# Interface substitutions in a nanobody designed against GABA(A) receptor associated protein

Target, GABA(A) receptor associated protein: MKFMYKEEHPFEKRRSEGEKIRKKYPDRVPVIVEKAPKARIGDLDKKKYLVPSDLTVGQFYFLIRKRIHLRAEDALFFFVNNVIPPTSATMGLLYQEHHEEDFFLYIAYSDESVYGDVLKDV

Starting nanobody (VHH): QLQLVESGGGLVQAGGSLRLSCTASGSIYSAGWFRQGPGKEREFVAYIFIQGGKTYYADSVKGRFTISRDNAKNTLYLQMNSLKSEDTAVYYCAAYPYDNPLKTVWGKGTRVTVSS

The two are predicted to dock like this:
């Protein structure tokens, strides 16, 4: 999956920051949230979040919907490593299983249940 | 806007005890305590999750400090026992508002000085 945060920040700087965050704030997890490619959905005002580790994926969906001003009928899907995470999982468990070597968890969001595949336009 | 007010700091002899309080002006999702000692970065002390009431402690305070809440008073407590000189710091309450748990709200802090 492609994330602009990784293009904007060198790996060693991301790893240093992520490791420092985890040591200083063990009650929360550092998460990067970005819109999936070609998603037809609103933008977030920022990419980096410190998320309480006991917050569920479902609660995080609700908070993200609110931040991008989605209507109740609008779809929202999260992708972690190209897979939709279960809504009952905690963000702490999701982080433990899927954080990258820079100590960040990367989440893409979309209005569609398939991660943005630019080749599908062909 | 959620506001947090800490109290209960002061001067105490090593081996002594203090109880810190943090009163919130609104509903909180979860909350905890951080501290900043002289010449040090702010560090985690204790945290309490609202759902289930699970607690989480820094290794340096585990077994000596106890975090708790009084929901009726909308107040978070930190009971600090067996205080050491290295516990000297400004103690900050931090909370996640119930309606926006991605936002962190900080109190202004309360000073604890442990003399020996």

The site on the target includes a largely polar stretch from Lys24 to Arg28, a loop carrying Ser53 and Asp54, and a hydrophobic patch formed by Tyr49, Val51, Pro52, Leu55, Phe60 and Leu63. Target Lys46 and Arg67 add positive charge nearby.

Structures and outcomes alike are computed, with each effect judged from a predicted interface and nothing measured in a laboratory. Numbering is sequential along each chain and follows no antibody scheme. All substitutions are in the binder, and each variant is built on and compared with the current lead, initially the starting design.

## The aromatic contacts and the hydrophobic patch

The first variant changes phenylalanine 49 to asparagine and tyrosine 96 to arginine. Phe49 rests against target Asp54, while Tyr96 contacts target Pro52 and hydrogen-bonds to Arg28. With both substitutions, predicted affinity falls. No reliable binding geometry emerges, perhaps because two rings are lost and a positive charge approaches target Arg28.

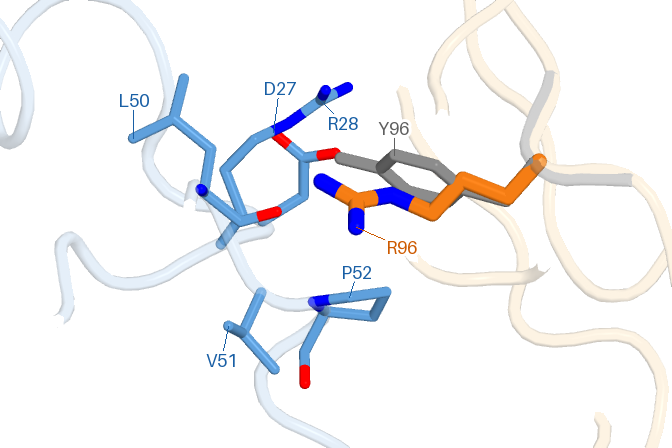
Tyrosine 96 to arginine, overlaid on the earlier pose near target Arg28 and Pro52, with the old side chain gray, the new orange and target residues blue. Dashes in these pictures mark polar contacts in a single prediction; the text counts only contacts that most of the models share.

Tyrosine 47 to phenylalanine is paired with leucine 102 to phenylalanine. Tyr47 lies against target Asp27, and Leu102, in the CDR3 loop, against target Val51, Phe60 and Leu63. The modelled interaction loses strength against the current lead. The binder's placement is uncertain, but a ring may be too bulky for the leucine's space.

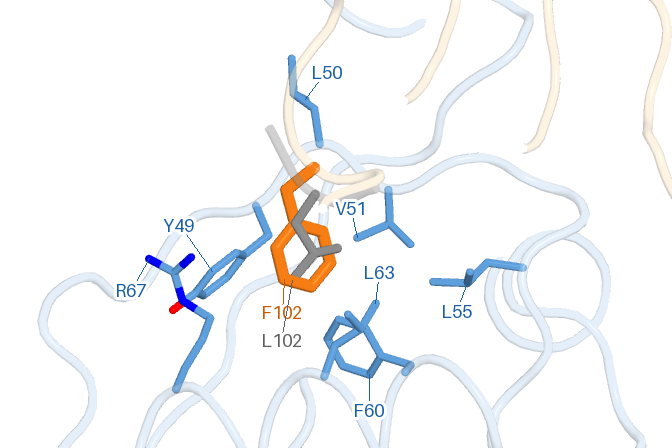
Leucine 102 to phenylalanine among target Val51, Phe60 and Leu63.

Proline 101 to arginine and leucine 102 to proline alter neighbors on the hydrophobic patch, where Pro101 meets target Leu55 and Leu63. Predicted binding is down. No dependable pose results; charge probably suits this surface poorly, and moving the proline may reshape the loop.

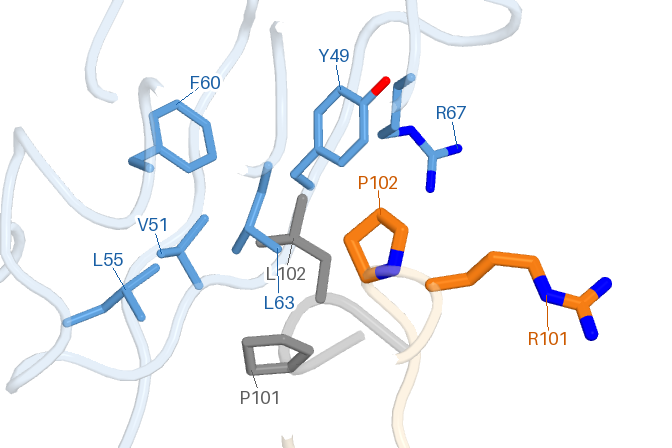
Proline 101 to arginine and leucine 102 to proline, overlaid on the earlier pose near target Leu55, Phe60 and Leu63.

## The polar rim

Tyrosine 56 to valine and threonine 104 to tyrosine replace, respectively, a ring against target Pro26 and a hydrogen-bond partner of target Arg28. Should the binder carry both, its affinity is expected to fall. The new contacts are unresolved, though tyrosine may be too large to bond as threonine does.

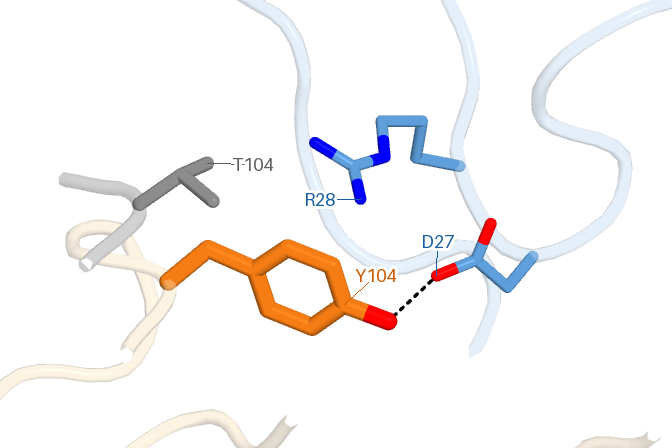
Threonine 104 to tyrosine beside target Asp27 and Arg28.

Glutamine 51 to aspartate accompanies tyrosine 56 to aspartate. Gln51 grazes target Asp54, and Tyr56 leans on target Pro26. The predicted interaction keeps about the strength of the current lead, which is retained. Neither aspartate contacts the target steadily, suggesting that the Tyr56 ring is dispensable.

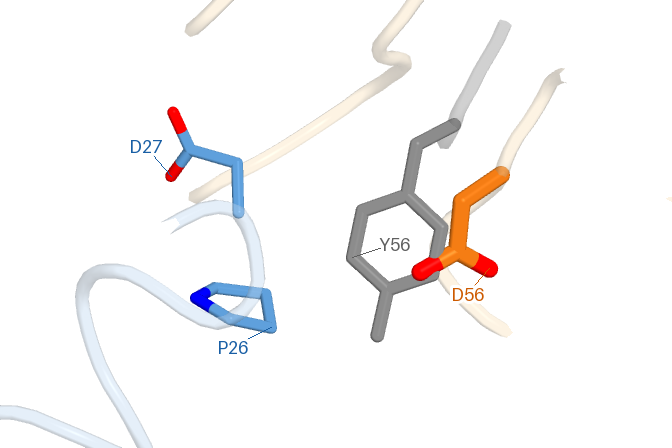
Tyrosine 56 to aspartate near target Pro26 and Asp27.

Tyrosine 29 to aspartate is combined with threonine 104 to arginine. Tyr29, in CDR1, covers target Pro52 and Leu55 and hydrogen-bonds to Gln59; Thr104 bonds to target Arg28. Computed binding is down. The geometry is uncertain, but lost nonpolar contact and repulsion between arginines are both plausible causes.

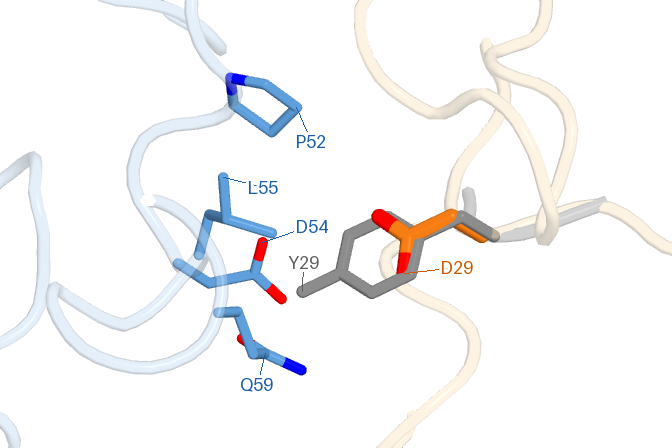
Tyrosine 29 to aspartate, overlaid on the earlier pose near target Pro52, Leu55 and Gln59.

Tyrosine 56 to valine returns, now with lysine 103 to glutamate. Tyr56 touches target Pro26, whereas Lys103 has no stable partner. With this pair, predicted affinity rises, and the variant becomes the current lead. Val56 makes no lasting contact, and Glu103 brushes target Arg67, so the charge reversal may suit this basic edge. The result also casts suspicion on Tyr104 in the earlier Val56 variant.

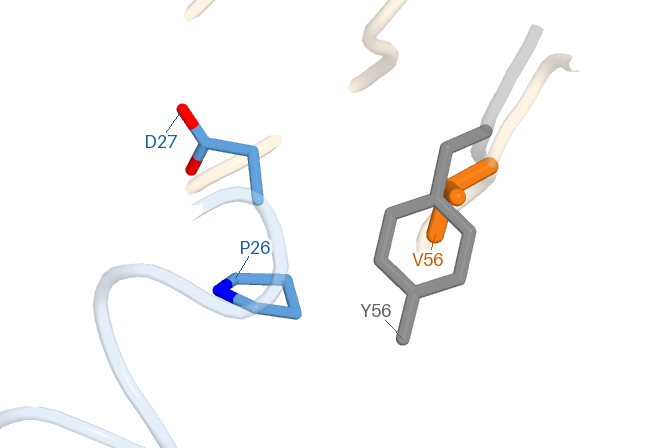
Tyrosine 56 to valine near target Pro26 and Asp27.

## The acidic loops and the CDR3 contact surface

Phenylalanine 49 to histidine comes with glutamate 103 to tryptophan. Phe49 lies against target Asp27 and Asp54, and Glu103 lightly touches target Arg67. The modelled interaction loses much of its strength. No trustworthy pose is available to separate altered ring packing from the loss of a negative charge.

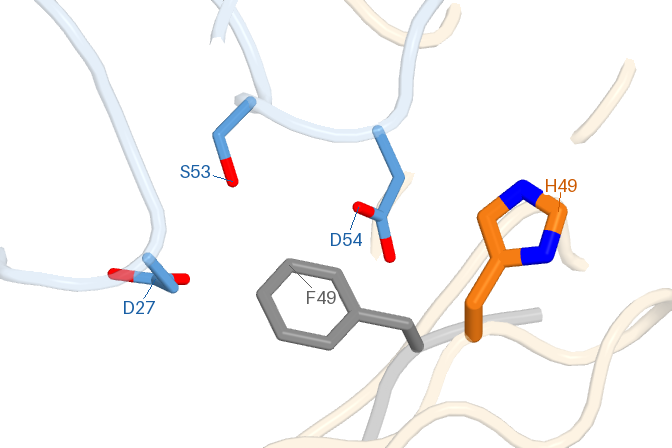
Phenylalanine 49 to histidine beside target Asp27, Ser53 and Asp54.

Tyrosine 47 to arginine and leucine 102 to tyrosine change the contacts with target Asp27 and with target Val51, Phe60 and Leu63, respectively. Predicted binding is sharply down. The binder cannot be placed reliably. Although arginine could in principle pair with the aspartate, it removes a ring, and tyrosine may crowd the hydrophobic patch.

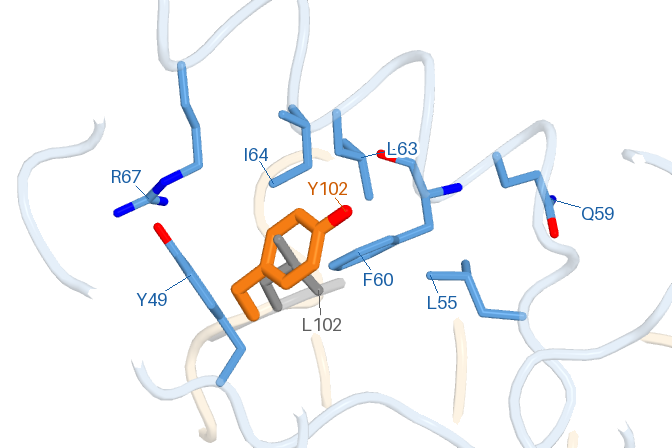
Leucine 102 to tyrosine, overlaid on the earlier pose near target Tyr49, Phe60 and Leu63.

Proline 101 to tyrosine is tested with glutamate 103 to tyrosine. Pro101 sits on target Leu55 and Leu63, while Glu103 skims target Arg67. Should the binder carry both, its affinity is expected to fall steeply. Contacts cannot be assigned, but the loop plausibly loses both rigidity and charge complementarity.

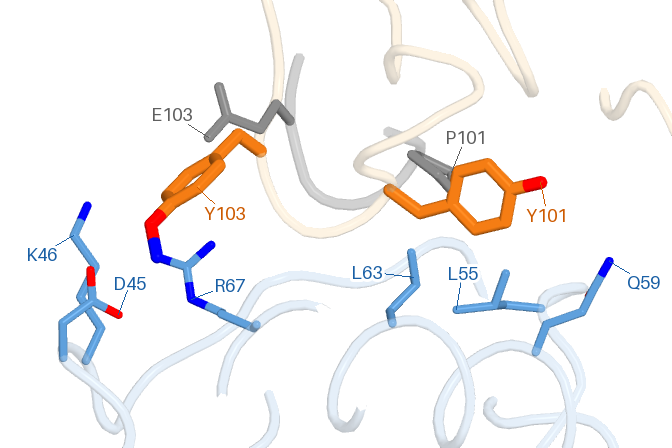
Proline 101 and glutamate 103, each to tyrosine, near target Lys46, Leu55, Leu63 and Arg67.

Aspartate 99 to glycine and proline 101 to tryptophan affect a marginal contact with target Lys66 and the packing against target Leu55 and Leu63. The computed interaction is far weaker than the current lead's. Its arrangement is unresolved; adding glycine while removing proline may loosen CDR3, and tryptophan may not fit.

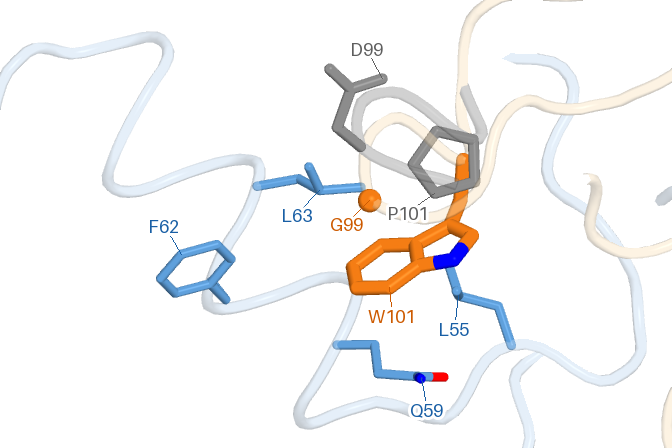
Aspartate 99 to glycine and proline 101 to tryptophan, with target Leu55, Phe62 and Leu63.

Tyrosine 47 to histidine is joined by lysine 54 to arginine. Tyr47 rests on target Asp27, and Lys54 has no steady contact. Predicted binding is up, and this variant becomes the current lead. His47 stays against target Asp27, while Arg54 gains a hydrogen bond to target Ser53. Binder Tyr29 gains packing with target Pro52 but loses its bond to Gln59. The added bond may help, although neither substitution is tested alone.

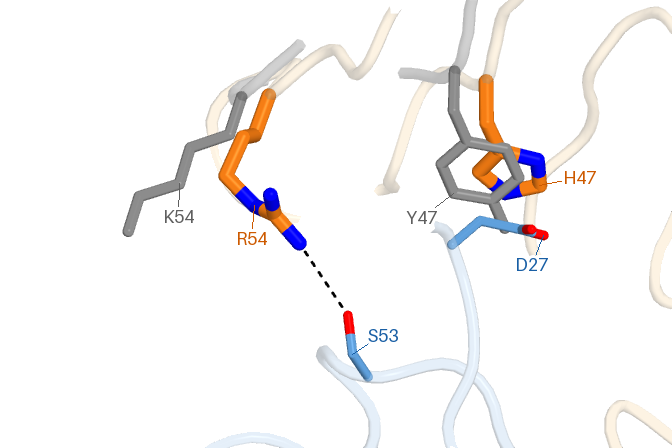
Tyrosine 47 to histidine and lysine 54 to arginine, with target Asp27 and Ser53.

## The hydrophobic patch around target Val51 and Pro52

Leucine 102 to isoleucine is paired with threonine 104 to glutamine. Leu102 nestles among target Tyr49, Val51, Phe60 and Leu63, and Thr104 hydrogen-bonds to target Arg28. With these substitutions, predicted affinity falls greatly. Both new residues keep the same partners; binder Val56 now touches target Pro26, and binder Tyr96 loses a hydrogen bond to target Asp27. These modest changes do not explain so large a loss.

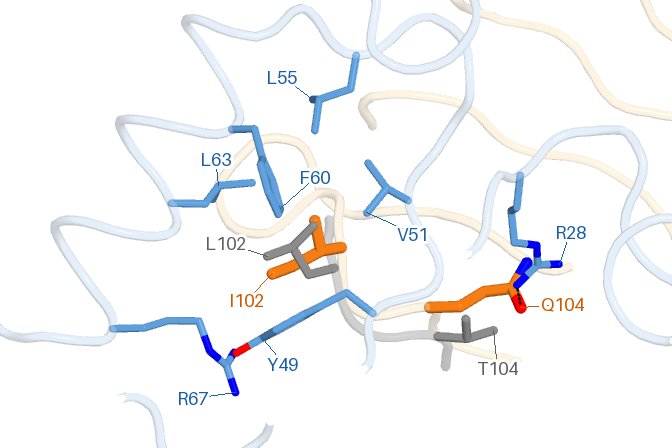
Leucine 102 to isoleucine and threonine 104 to glutamine, with target Arg28, Val51 and Phe60.

Tyrosine 96 to lysine accompanies proline 101 to alanine. Tyr96 bonds to target Asp27 and Arg28 and contacts Pro52; Pro101 meets target Leu63. The modelled interaction weakens greatly. No reliable pose emerges, and, as with arginine at position 96, exchanging the ring for a positive charge near target Arg28 may be costly.

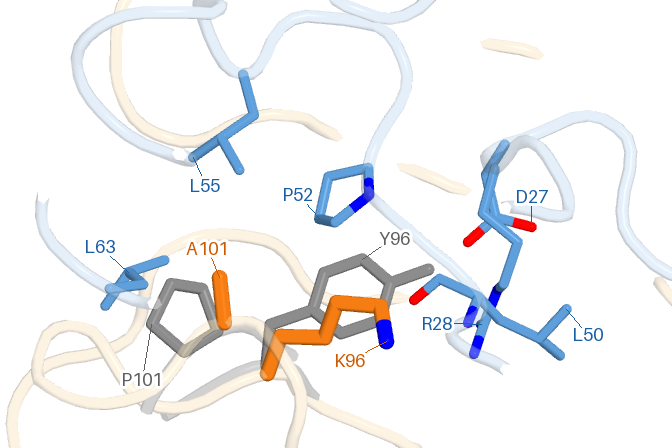
Tyrosine 96 to lysine and proline 101 to alanine, overlaid on the earlier pose near target Arg28, Pro52 and Leu63.

Tyrosine 29 to serine and leucine 102 to valine shorten two side chains. Tyr29 covers target Pro52 and Leu55 and bonds to Asp54, while Leu102 spans the hydrophobic patch. Computed binding is far down. Ser29 has no stable contact and Val102 packs only against target Phe60, so lost nonpolar contact is the likely cause.

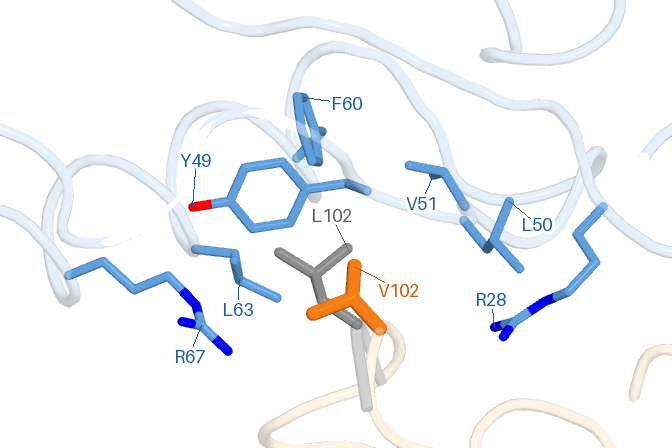
Leucine 102 to valine among target Tyr49, Val51, Phe60 and Leu63.

Tyrosine 29 to methionine replaces the same ring over target Pro52 and Leu55, while aspartate 99 to glutamine changes a residue whose backbone bonds to target Lys66. Predicted affinity holds roughly steady, and the current lead stays. Met29 keeps both nonpolar contacts, Gln99 has no steady partner, and binder Glu103 loses a salt bridge to target Arg67. Hydrophobic bulk may therefore matter more than aromaticity at position 29.

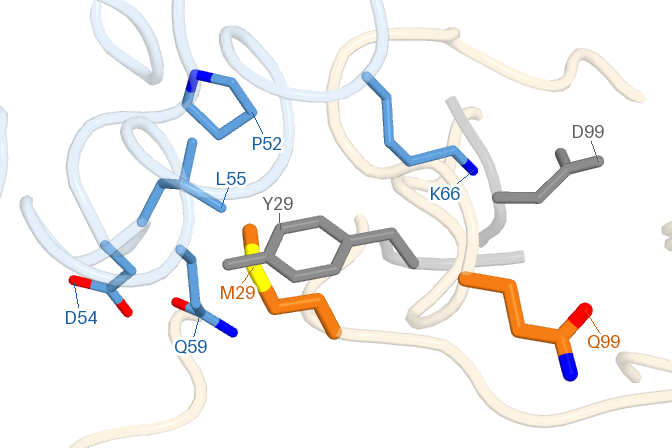
Tyrosine 29 to methionine and aspartate 99 to glutamine, with target Pro52, Leu55 and Lys66.

## The surroundings of target Asp27 and Arg28

Histidine 47 to arginine is combined with glutamate 103 to tyrosine. His47 lies on target Asp27, and in this lead Glu103 forms salt bridges with target Lys46 and Arg67. The predicted interaction loses much of its strength. The pose is uncertain, but tyrosine cannot replace those bridges, and arginine may fit position 47 poorly.

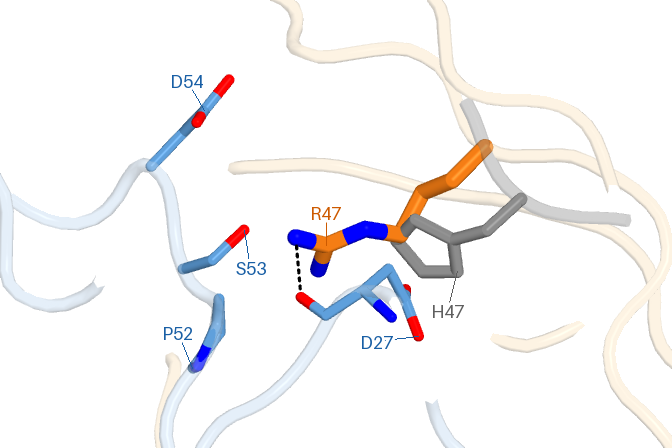
Histidine 47 to arginine near target Asp27 and Asp54.

Glutamine 51 to arginine comes with threonine 104 to aspartate. Gln51 grazes target Asp54, and Thr104 hydrogen-bonds to target Arg28. Predicted binding is up, making this variant the current lead. Arg51 remains peripheral, whereas Asp104 forms a salt bridge with target Arg28. That pairing, though not isolated, may outweigh the hydrogen bonds lost from binder Tyr96 to target Asp27 and from binder Asp99 to target Lys66.

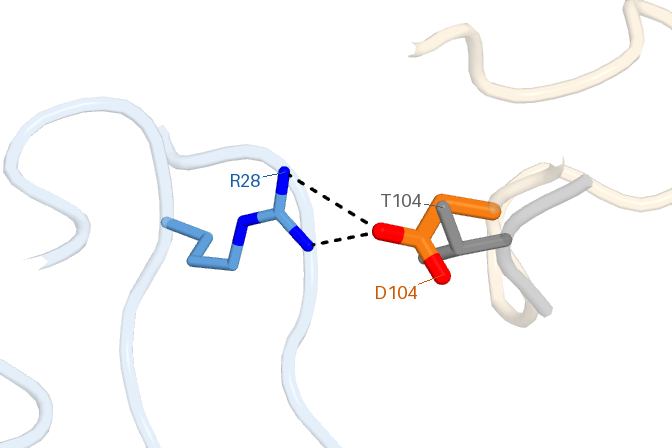
Threonine 104 to aspartate beside target Arg28.

Phenylalanine 49 to tyrosine is tested with tyrosine 96 to asparagine. Phe49 contacts target Asp27 and Asp54; Tyr96 lies against target Arg28 and Pro52, bonding to Arg28 and the Leu50 backbone. With both substitutions, modelled affinity falls. Tyr49 bonds to the backbone of target Asp27 and Ser53 and contacts Pro52 and Asp54, but Asn96 scarcely reaches the target. Among other shifts, binder Arg54 gains a salt bridge to target Asp54, and binder Glu103 loses one to target Lys46. Losing the Tyr96 ring probably outweighs the gains.

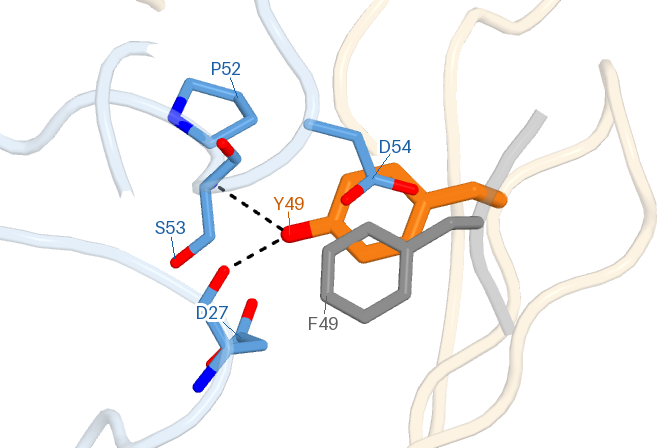
Phenylalanine 49 to tyrosine beside target Asp27, Pro52, Ser53 and Asp54.

## The whole interface

The best design carries His47, Arg51, Arg54, Val56, Glu103 and Asp104. Its interface is confidently modelled, and its predicted binding is far better than that of the start.

Final sequence: QLQLVESGGGLVQAGGSLRLSCTASGSIYSAGWFRQGPGKEREFVAHIFIRGGRTVYADSVKGRFTISRDNAKNTLYLQMNSLKSEDTAVYYCAAYPYDNPLEDVWGKGTRVTVSS

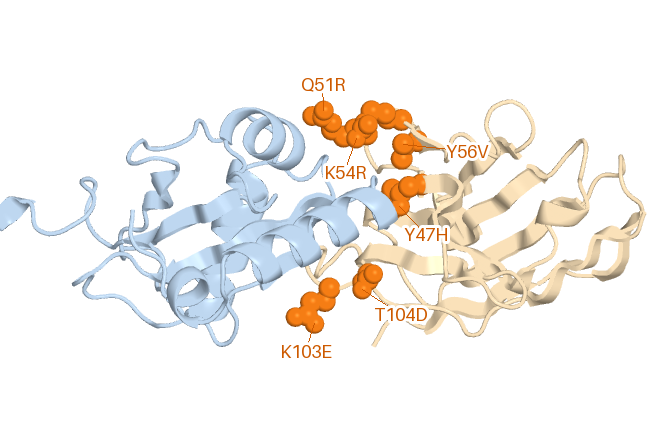
The final complex, with the target pale blue, the binder pale orange and side chains that differ from the start as orange spheres.

The predictions favor a binder with Pro101 and Leu102 on the hydrophobic patch, Tyr96 against target Arg28 and Pro52, and a large, mostly nonpolar residue at position 29. Around these, they favor acids at binder positions 103, facing target Lys46 and Arg67, and 104, facing target Arg28. Binder His47 and Phe49 supply rings against the acidic loops, and Arg54 reaches target Ser53. Binder Phe34, Glu41 and Phe44 contact target Lys24 through Asp27 but are never varied, while positions 51 and 56 appear tolerant.

The predictions disfavor variants that replace binder Tyr96, Pro101 or Leu102, shrink position 29, put arginine at 47, or place an aromatic residue at 103 or a large one at 104. Because substitutions come in pairs throughout, each single-position preference remains an inference.